Side-chain preferences of a minibinder against a SnoaL-like polyketide cyclase

A tyrosine flanked by small residues lies on one strand of this site, offering a binder both an aromatic ring and a hydroxyl. The target was a SnoaL-like polyketide cyclase from Actinomycetes, possibly one domain of a larger protein, and the binder had 75 residues. Nothing here was made or tested at the bench, so all structures and outcomes are computed.

Target: MTIGEFARAWALAWNSHDSRQVLSLMTDDIVYSDDYAPSVMYGHADVETWLKALWTAFPDLEFEILGAYGPPDGSIGALRWRARATHQGEFAGVPATGRTVDVVGADFHQYRDGRMCQVRGIYDHLTLMRQLDI

Starting binder: MSFEFGVDEEFYEEAYEIAREFMSGFEEDEDFDEDDDLDELVELLVYELIEKYQKGIISFDELADYAKEVIEELQ

The two are predicted to dock like this:
Amino acid sequence: MTIGEFARAWALAWNSHDSRQVLSLMTDDIVYSDDYAPSVMYGHADVETWLKALWTAFPDLEFEILGAYGPPDGSIGALRWRARATHQGEFAGVPATGRTVDVVGADFHQYRDGRMCQVRGIYDHLTLMRQLDI
Amino acid sequence: MSFEFGVDEEFYEEAYEIAREFMSGFEEDEDFDEDDDLDELVELLVYELIEKYQKGIISFDELADYAKEVIEELQ
């Protein structure tokens, strides 16, 4: 599977709002880091809790892949994405504002057996904070 | 001299060079590259470095190590 094929599967899974679809792209021992999660997440149970919290805060969250990148050996990769959503639940300590989120970010992945075994999400933090008025 | 990001030109240039060097081995997948340029990903990594520096999470001397951690998640 190329990084481009993975990127399509990734977006389909996230846009399904079905945690089983997203988790199917991750190894059982996934390590998932994101600044807007309360702590580093270990394994499917932690990630599932985060996915559900995120979709509760942003029920219309949609990702568009802007670019997919990786070295030729396929051991790591990056997805540059655009996230659009309406802030309709508690997020990062901020109660729902009804404001629109439209922000670019990237995921850095490590792959094992065609699945993510590590994830690090990074964001255009200034744009996100401005949009949420925080 | 200051940039719109609240860091001086020397900091920005160093962060950019570090990010570009680590990303140099990455190749774009043609299916998604309408702008066809790795520089957009590099710029996002620069924004991450600036964010963590301004919050005091990393120092100027730690830029390269942190960039590598983001890309490879050093244990």

That tyrosine was the target's Y69. In the starting model, a short binder strand paired with the target backbone on either side of it, at A68 and G70, with the binder's F26 and F32 packed nearby. The binder's second helix crossed the target's sheet, and its third reached the target's F108 and R120. Every substitution below was made in the binder and compared with the incumbent, the best design up to that point.

In trial 1, F26S/E28Q/L44D/E51A greatly decreased predicted affinity. The binder's F26 had covered the target's Y69, G70, P71, I76 and G77, and its L44 had rested on the target's R80, V104 and G105. None of the new residues held a steady contact, and the binder docked differently. Replacing large hydrophobic groups with small polar ones probably contributed, though no substitution was isolated.

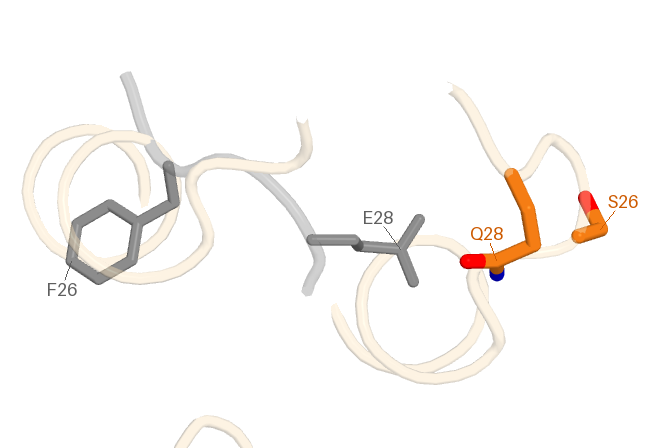
F26S and E28Q, with the old binder laid onto the new pose and no target residue near enough to draw; close-ups show old side chains in gray, new ones in orange and target residues in blue. Here and below, any dashes link polar atoms that lie close in one sampled model; a bond that most other predictions lack is treated as absent in the text.

Trial 2, E72F, was predicted to be helpful and became the incumbent. In the loop after the binder's third helix, the glutamate's backbone hydrogen bond to the target's Q110 gave way to phenylalanine packing against the target's I76, a plausible hydrophobic gain. Elsewhere, the binder's D36 acquired a hydrogen bond to the target's Y69 and a salt bridge to its R80.

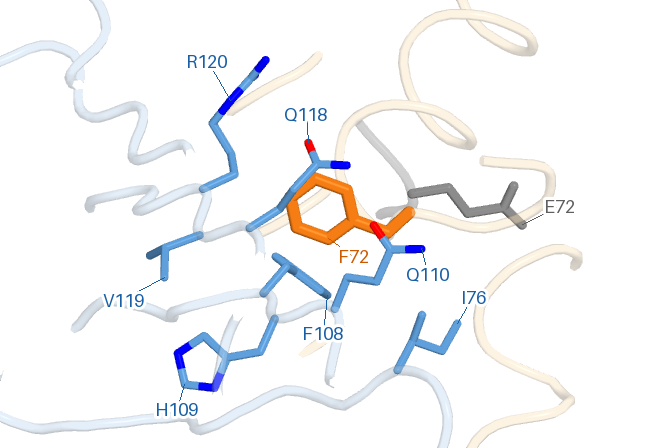
E72F with the target's I76, F108, Q110 and R120.

With Y66W in trial 3, predicted binding was much weaker. The tyrosine had hydrogen-bonded to the target's R120, whereas tryptophan, lacking the hydroxyl, found no steady partner. The binder's V70 also left the target's F108 and R120, suggesting that the larger ring disturbed the third helix.

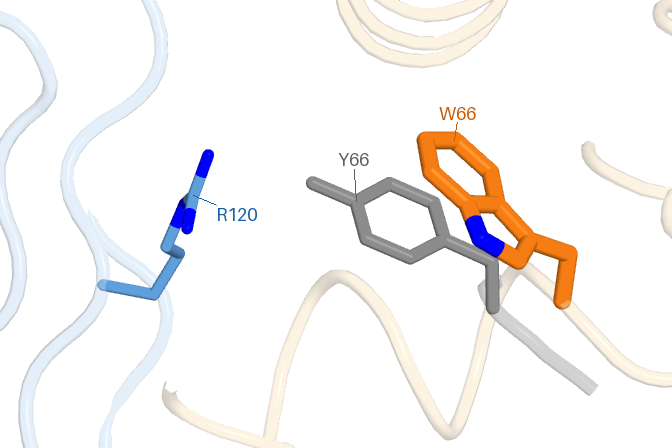
Y66W with the target's R120.

Trial 4 tried K52R, which underperformed badly in silico. Arginine preserved the salt bridge to the target's D35 but put positive charge close to the target's R120, and the binder's Y66 lost its bond to that residue. Repulsion or crowding may have made this conservative swap costly.

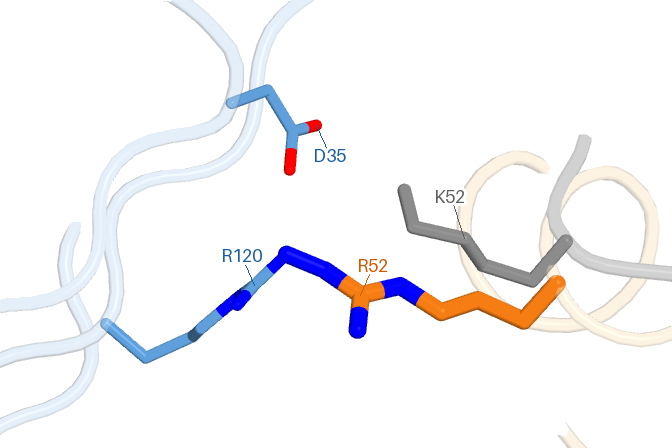
K52R with the target's D35 and R120.

Predicted affinity decreased with E48F in trial 5. Phenylalanine still touched the target's I122 and removed an acid from beside the target's D35, which looked attractive. However, the binder's Y66 again lost its bond to the target's R120. An acid at 48 may help accommodate that arginine, to which it had formed a salt bridge in the starting model.

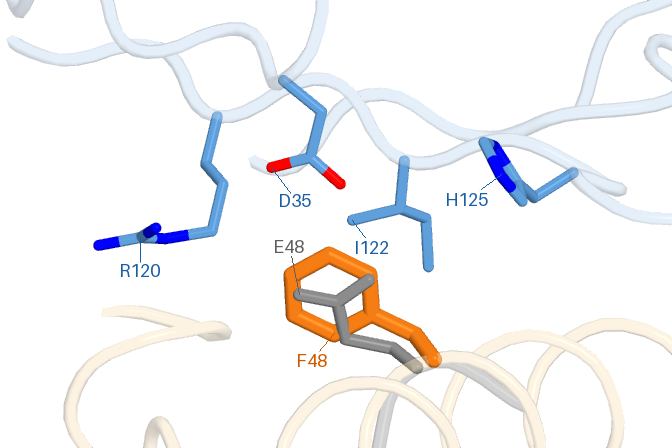
E48F with the target's D35, R120, I122 and H125.

Trial 6, F26K/E28K/E40Q/F72S, was predicted to be very harmful. No reliable complex emerged, so the new contacts could not be read. The set removed both rings that had touched the target's I76, along with acids beside its Y69 and R80, and any of these losses could have mattered.

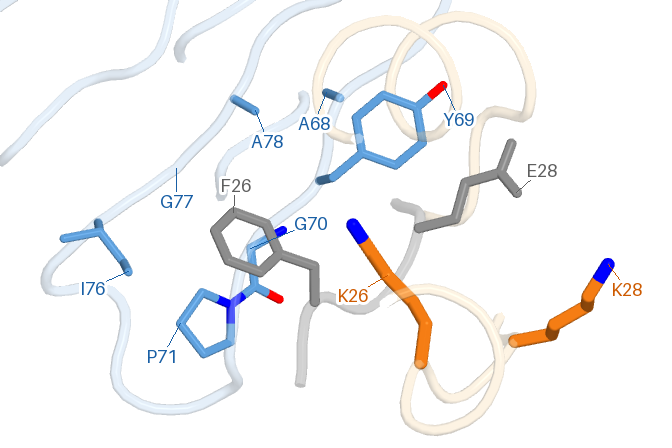
F26K and E28K laid onto the earlier pose, with the target's Y69, G70, P71 and I76.

For F26L/E27D/D37V/Y66L in trial 7, predicted binding was far weaker. The binder moved to another pose in which none of the substituted residues engaged the target consistently. The packing at binder position 26, the strand pairing from 27 to the target's G70 and the bond from 66 to the target's R120 all disappeared together.

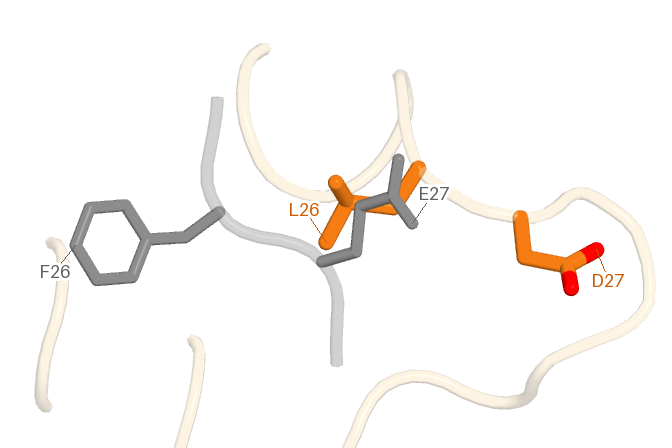
F26L and E27D, with the old binder laid onto the new pose and no target residue within drawing range.

F72P underperformed in silico in trial 8. Proline still reached the target's I76 and also touched its Q110, but the binder's L41 lost the target's A78. The local contacts did not explain the decline, although proline's smaller surface and constrained backbone were possible causes.

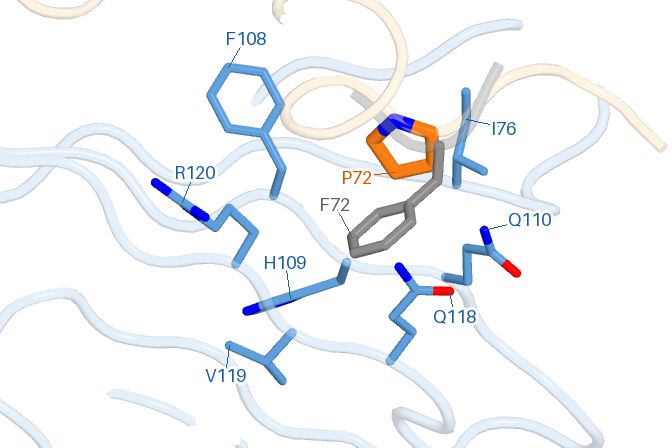
F72P with the target's I76, F108 and Q110.

Trial 9 made F26L alone, and predicted affinity decreased sharply. Leucine retained the target's Y69, G70 and I76 but no longer reached its P71 or G77, and packing shifted along the binder's helices. Hydrophobicity alone seemed insufficient here, probably because a broad ring covers this flat, glycine-rich surface better than a branched chain.

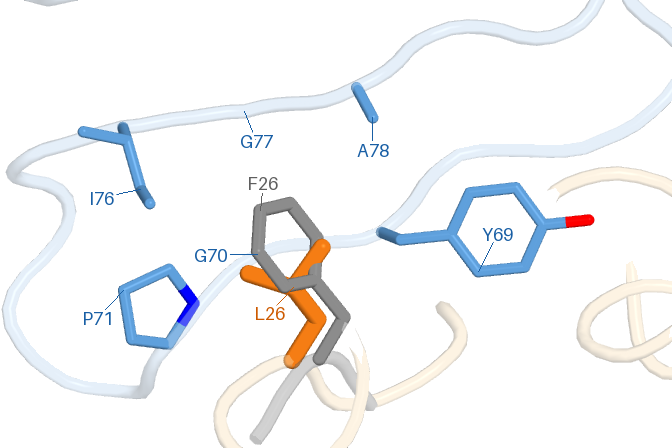
F26L with the target's Y69, G70, P71, I76 and G77.

In trial 10, E27L/L38H/E48V/I71P was predicted to be strongly harmful. The new residues largely kept the old partners, including the backbone bond from 27 to the target's G70. The binder's D36 lost the target's Y69 and R80, although its D37 picked up the latter. Proline in a helix and loss of the acid at 48 were both suspects, but the contacts did not settle the cause.

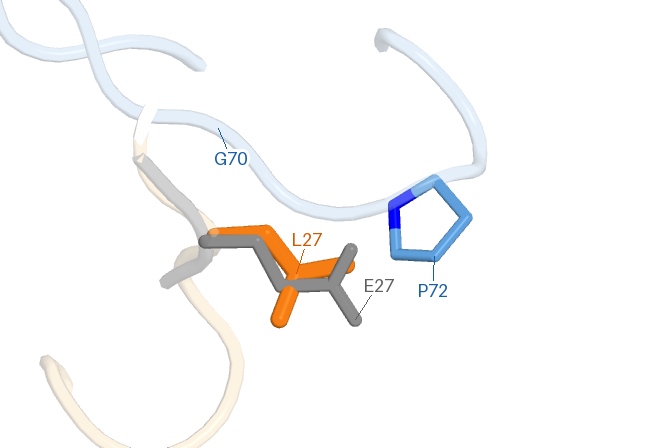
E27L with the target's G70 and P72.

Trial 11 combined F26Y/F32Q/E51Q/F72I and underperformed by a wide margin in silico. The binder could not be placed with confidence. All three interface phenylalanines at 26, 32 and 72 had changed, including the one covering the target's G4, A7, I65, G67 and A68, so this was no verdict on tyrosine at 26 by itself.

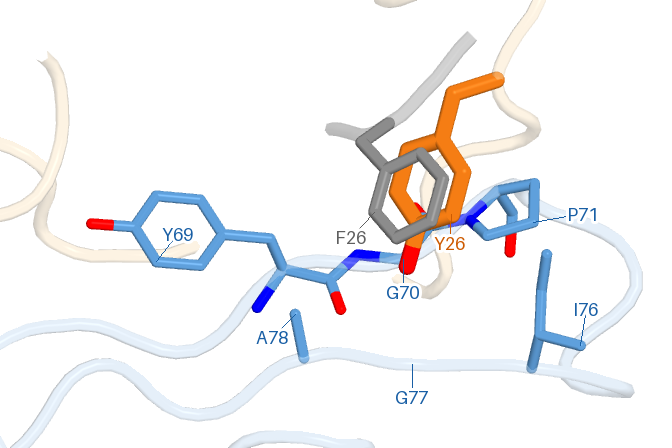
F26Y laid onto the earlier pose, with the target's Y69, G70, P71 and I76.

Predicted binding was much weaker for E4I/F32A/L44A/E51I in trial 12, which yielded no trustworthy pose. The binder's E4 had only grazed the target's L126, and its E51 had leaned on the target's H125. Trimming both F32 and L44 to alanine removed packing in separate parts of the site and seemed the likelier explanation.

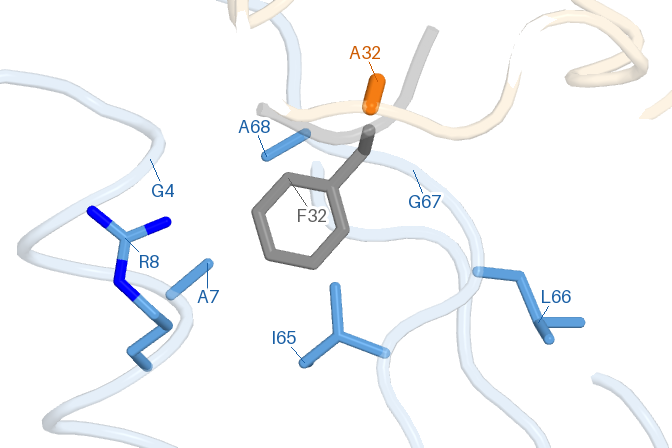
F32A with the target's G4, A7, I65, G67 and A68.

Trial 13, F72W, decreased predicted affinity. Tryptophan left the target's I76 and lay against its Q110, restoring a backbone hydrogen bond there. Since the original glutamate had made that bond too, it was apparently worth less than the fit of phenylalanine.

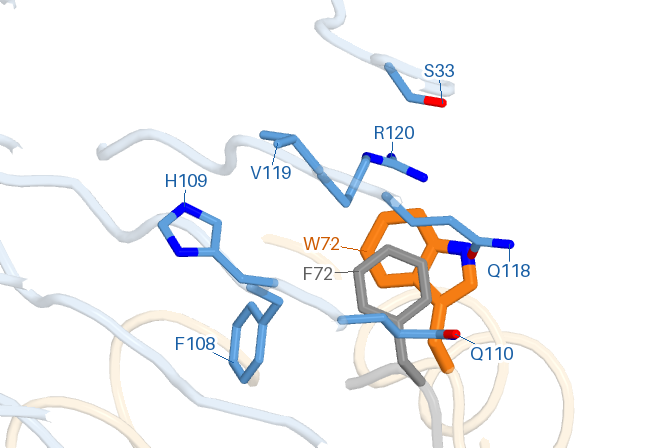
F72W with the target's F108, H109, Q110 and R120.

E4D/F5M/D31N/F32W was predicted to be harmless in trial 14, but brought no gain and was not kept. Binder positions 4 and 5 let go of the target's L126, and N31 gave up the salt bridge to the target's R8. W32 occupied much of the old patch and hydrogen-bonded to the backbone of the target's I65. Either the lost contacts were minor or tryptophan offset them.

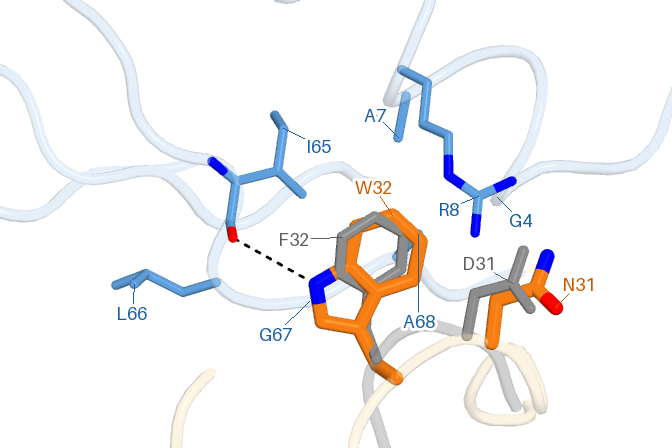
F32W and D31N with the target's A7, R8, I65 and A68.

In trial 15, E27P/E28A/E48K/Y66F greatly decreased predicted affinity. The binder's strand stayed paired with the target's G70, and K48 formed a salt bridge to the target's D35. However, F66 had no hydroxyl for the target's R120, and the binder's F26 slipped off the target's G70 and P71. The new ion pair apparently could not compensate.

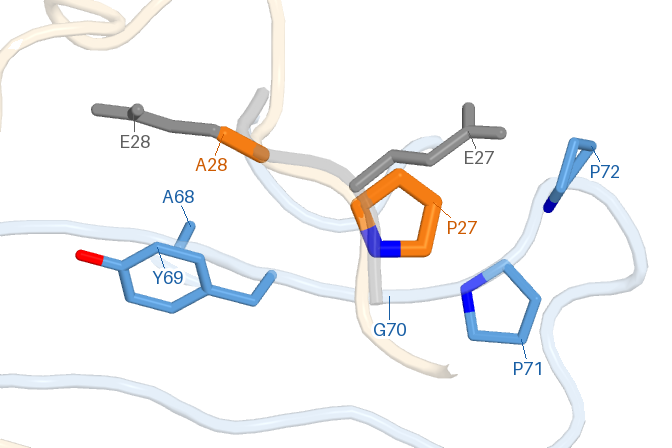
E27P and E28A with the target's Y69, G70, P71 and P72.

Trial 16, D31E, left predicted binding about the same, and the incumbent stood. The longer acid kept the salt bridge to the target's R8 and added some packing against it, suggesting that either length served in this loop.

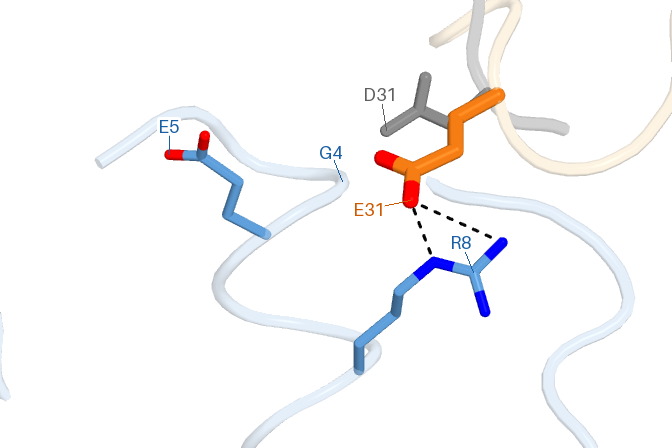
D31E with the target's G4, E5 and R8.

D29N/F32A/D37R/L45I was predicted to be harmful in trial 17. The binder's N29 kept its backbone bond to the target's A68 but lost the target's I3 and G4, while A32 held no steady contact. New contacts from R37 to the target's Y69 and from I45 to its F108 did not appear to repay those losses, and the binder's Y66 also parted from the target's R120.

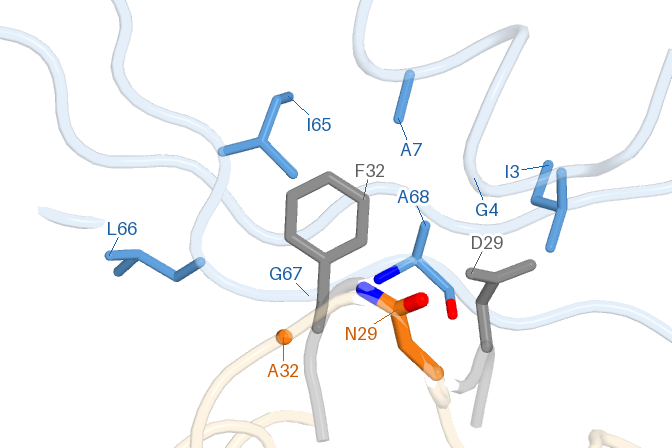
D29N and F32A with the target's I3, G4, I65 and A68.

Trial 18 introduced F26W/D29Y/D33A/E34P, which outperformed the incumbent in silico and replaced it. W26 kept the phenylalanine's partners and extended to the target's A78 and F108, while the binder's M23 lost F108. Y29 preserved the backbone bond to the target's A68 and spread onto its Y69 and G70. A33 gained the target's L66, P34 made no lasting contact, and the binder's E30 formed a salt bridge to the target's R8. Broader aromatic coverage was a plausible reason, but credit belonged to the set.

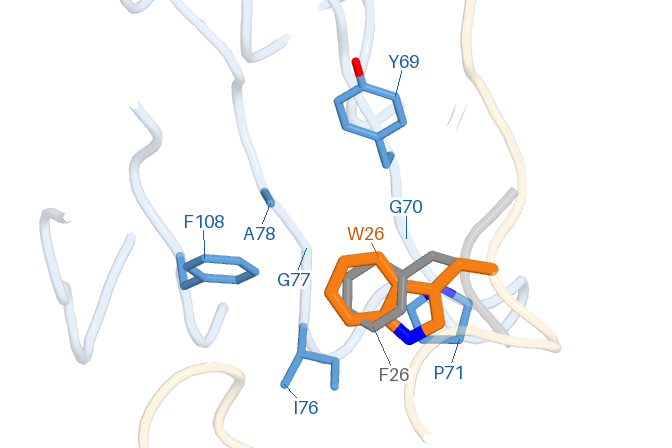
F26W with the target's Y69, P71, I76, A78 and F108.

With E51Q in trial 19, predicted affinity was essentially unchanged, and the substitution was not kept. Glutamine removed a negative charge near the target's D35 and hydrogen-bonded to the backbone of its Y123, H125 and L126. Meanwhile the binder's F72 lost the target's F108, H109 and Q110, where it had rested in this incumbent, so gains and losses may have cancelled.

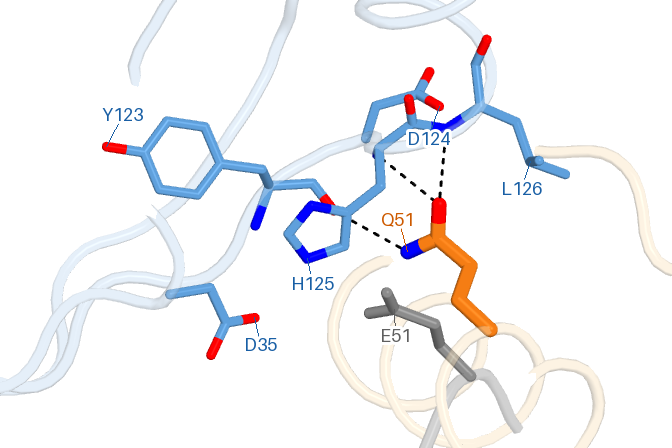
E51Q with the target's D35, Y123, H125 and L126.

The best design overall came from trial 18 and carried F26W/D29Y/D33A/E34P/E72F. Its predicted binding was far stronger than that of the starting binder, and its interface was modelled with confidence.

Final binder: MSFEFGVDEEFYEEAYEIAREFMSGWEEYEDFAPDDDLDELVELLVYELIEKYQKGIISFDELADYAKEVIFELQ

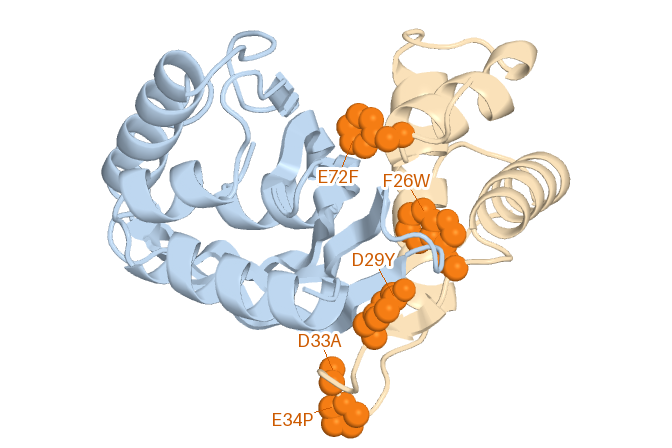
The final complex, with the target in pale blue, the binder in pale orange and side chains that differ from the start as orange spheres.

For this target, the predictions favored a short binder strand paired with the target's A68 and G70 and surrounded by aromatic rings. Binder position 26 suited phenylalanine or tryptophan over the target's Y69, P71 and I76, and position 32 accommodated the same rings near the target's A7 and I65. Tyrosine at 29 was part of an improved set, and phenylalanine was the best residue tried at 72. The binder's L41 and L44 supplied packing across the sheet, though neither was changed alone.

Around the target's D35 and R120, the predictions favored keeping the binder's E48, K52 and Y66, while binder positions 31 and 51 tolerated conservative changes. They argued against leucine at 26, phenylalanine at 48, arginine at 52, tryptophan at 66, and proline or tryptophan at 72. Less directly, they also disfavored small or polar replacements at 26, 32 and 44, which appeared only in combinations.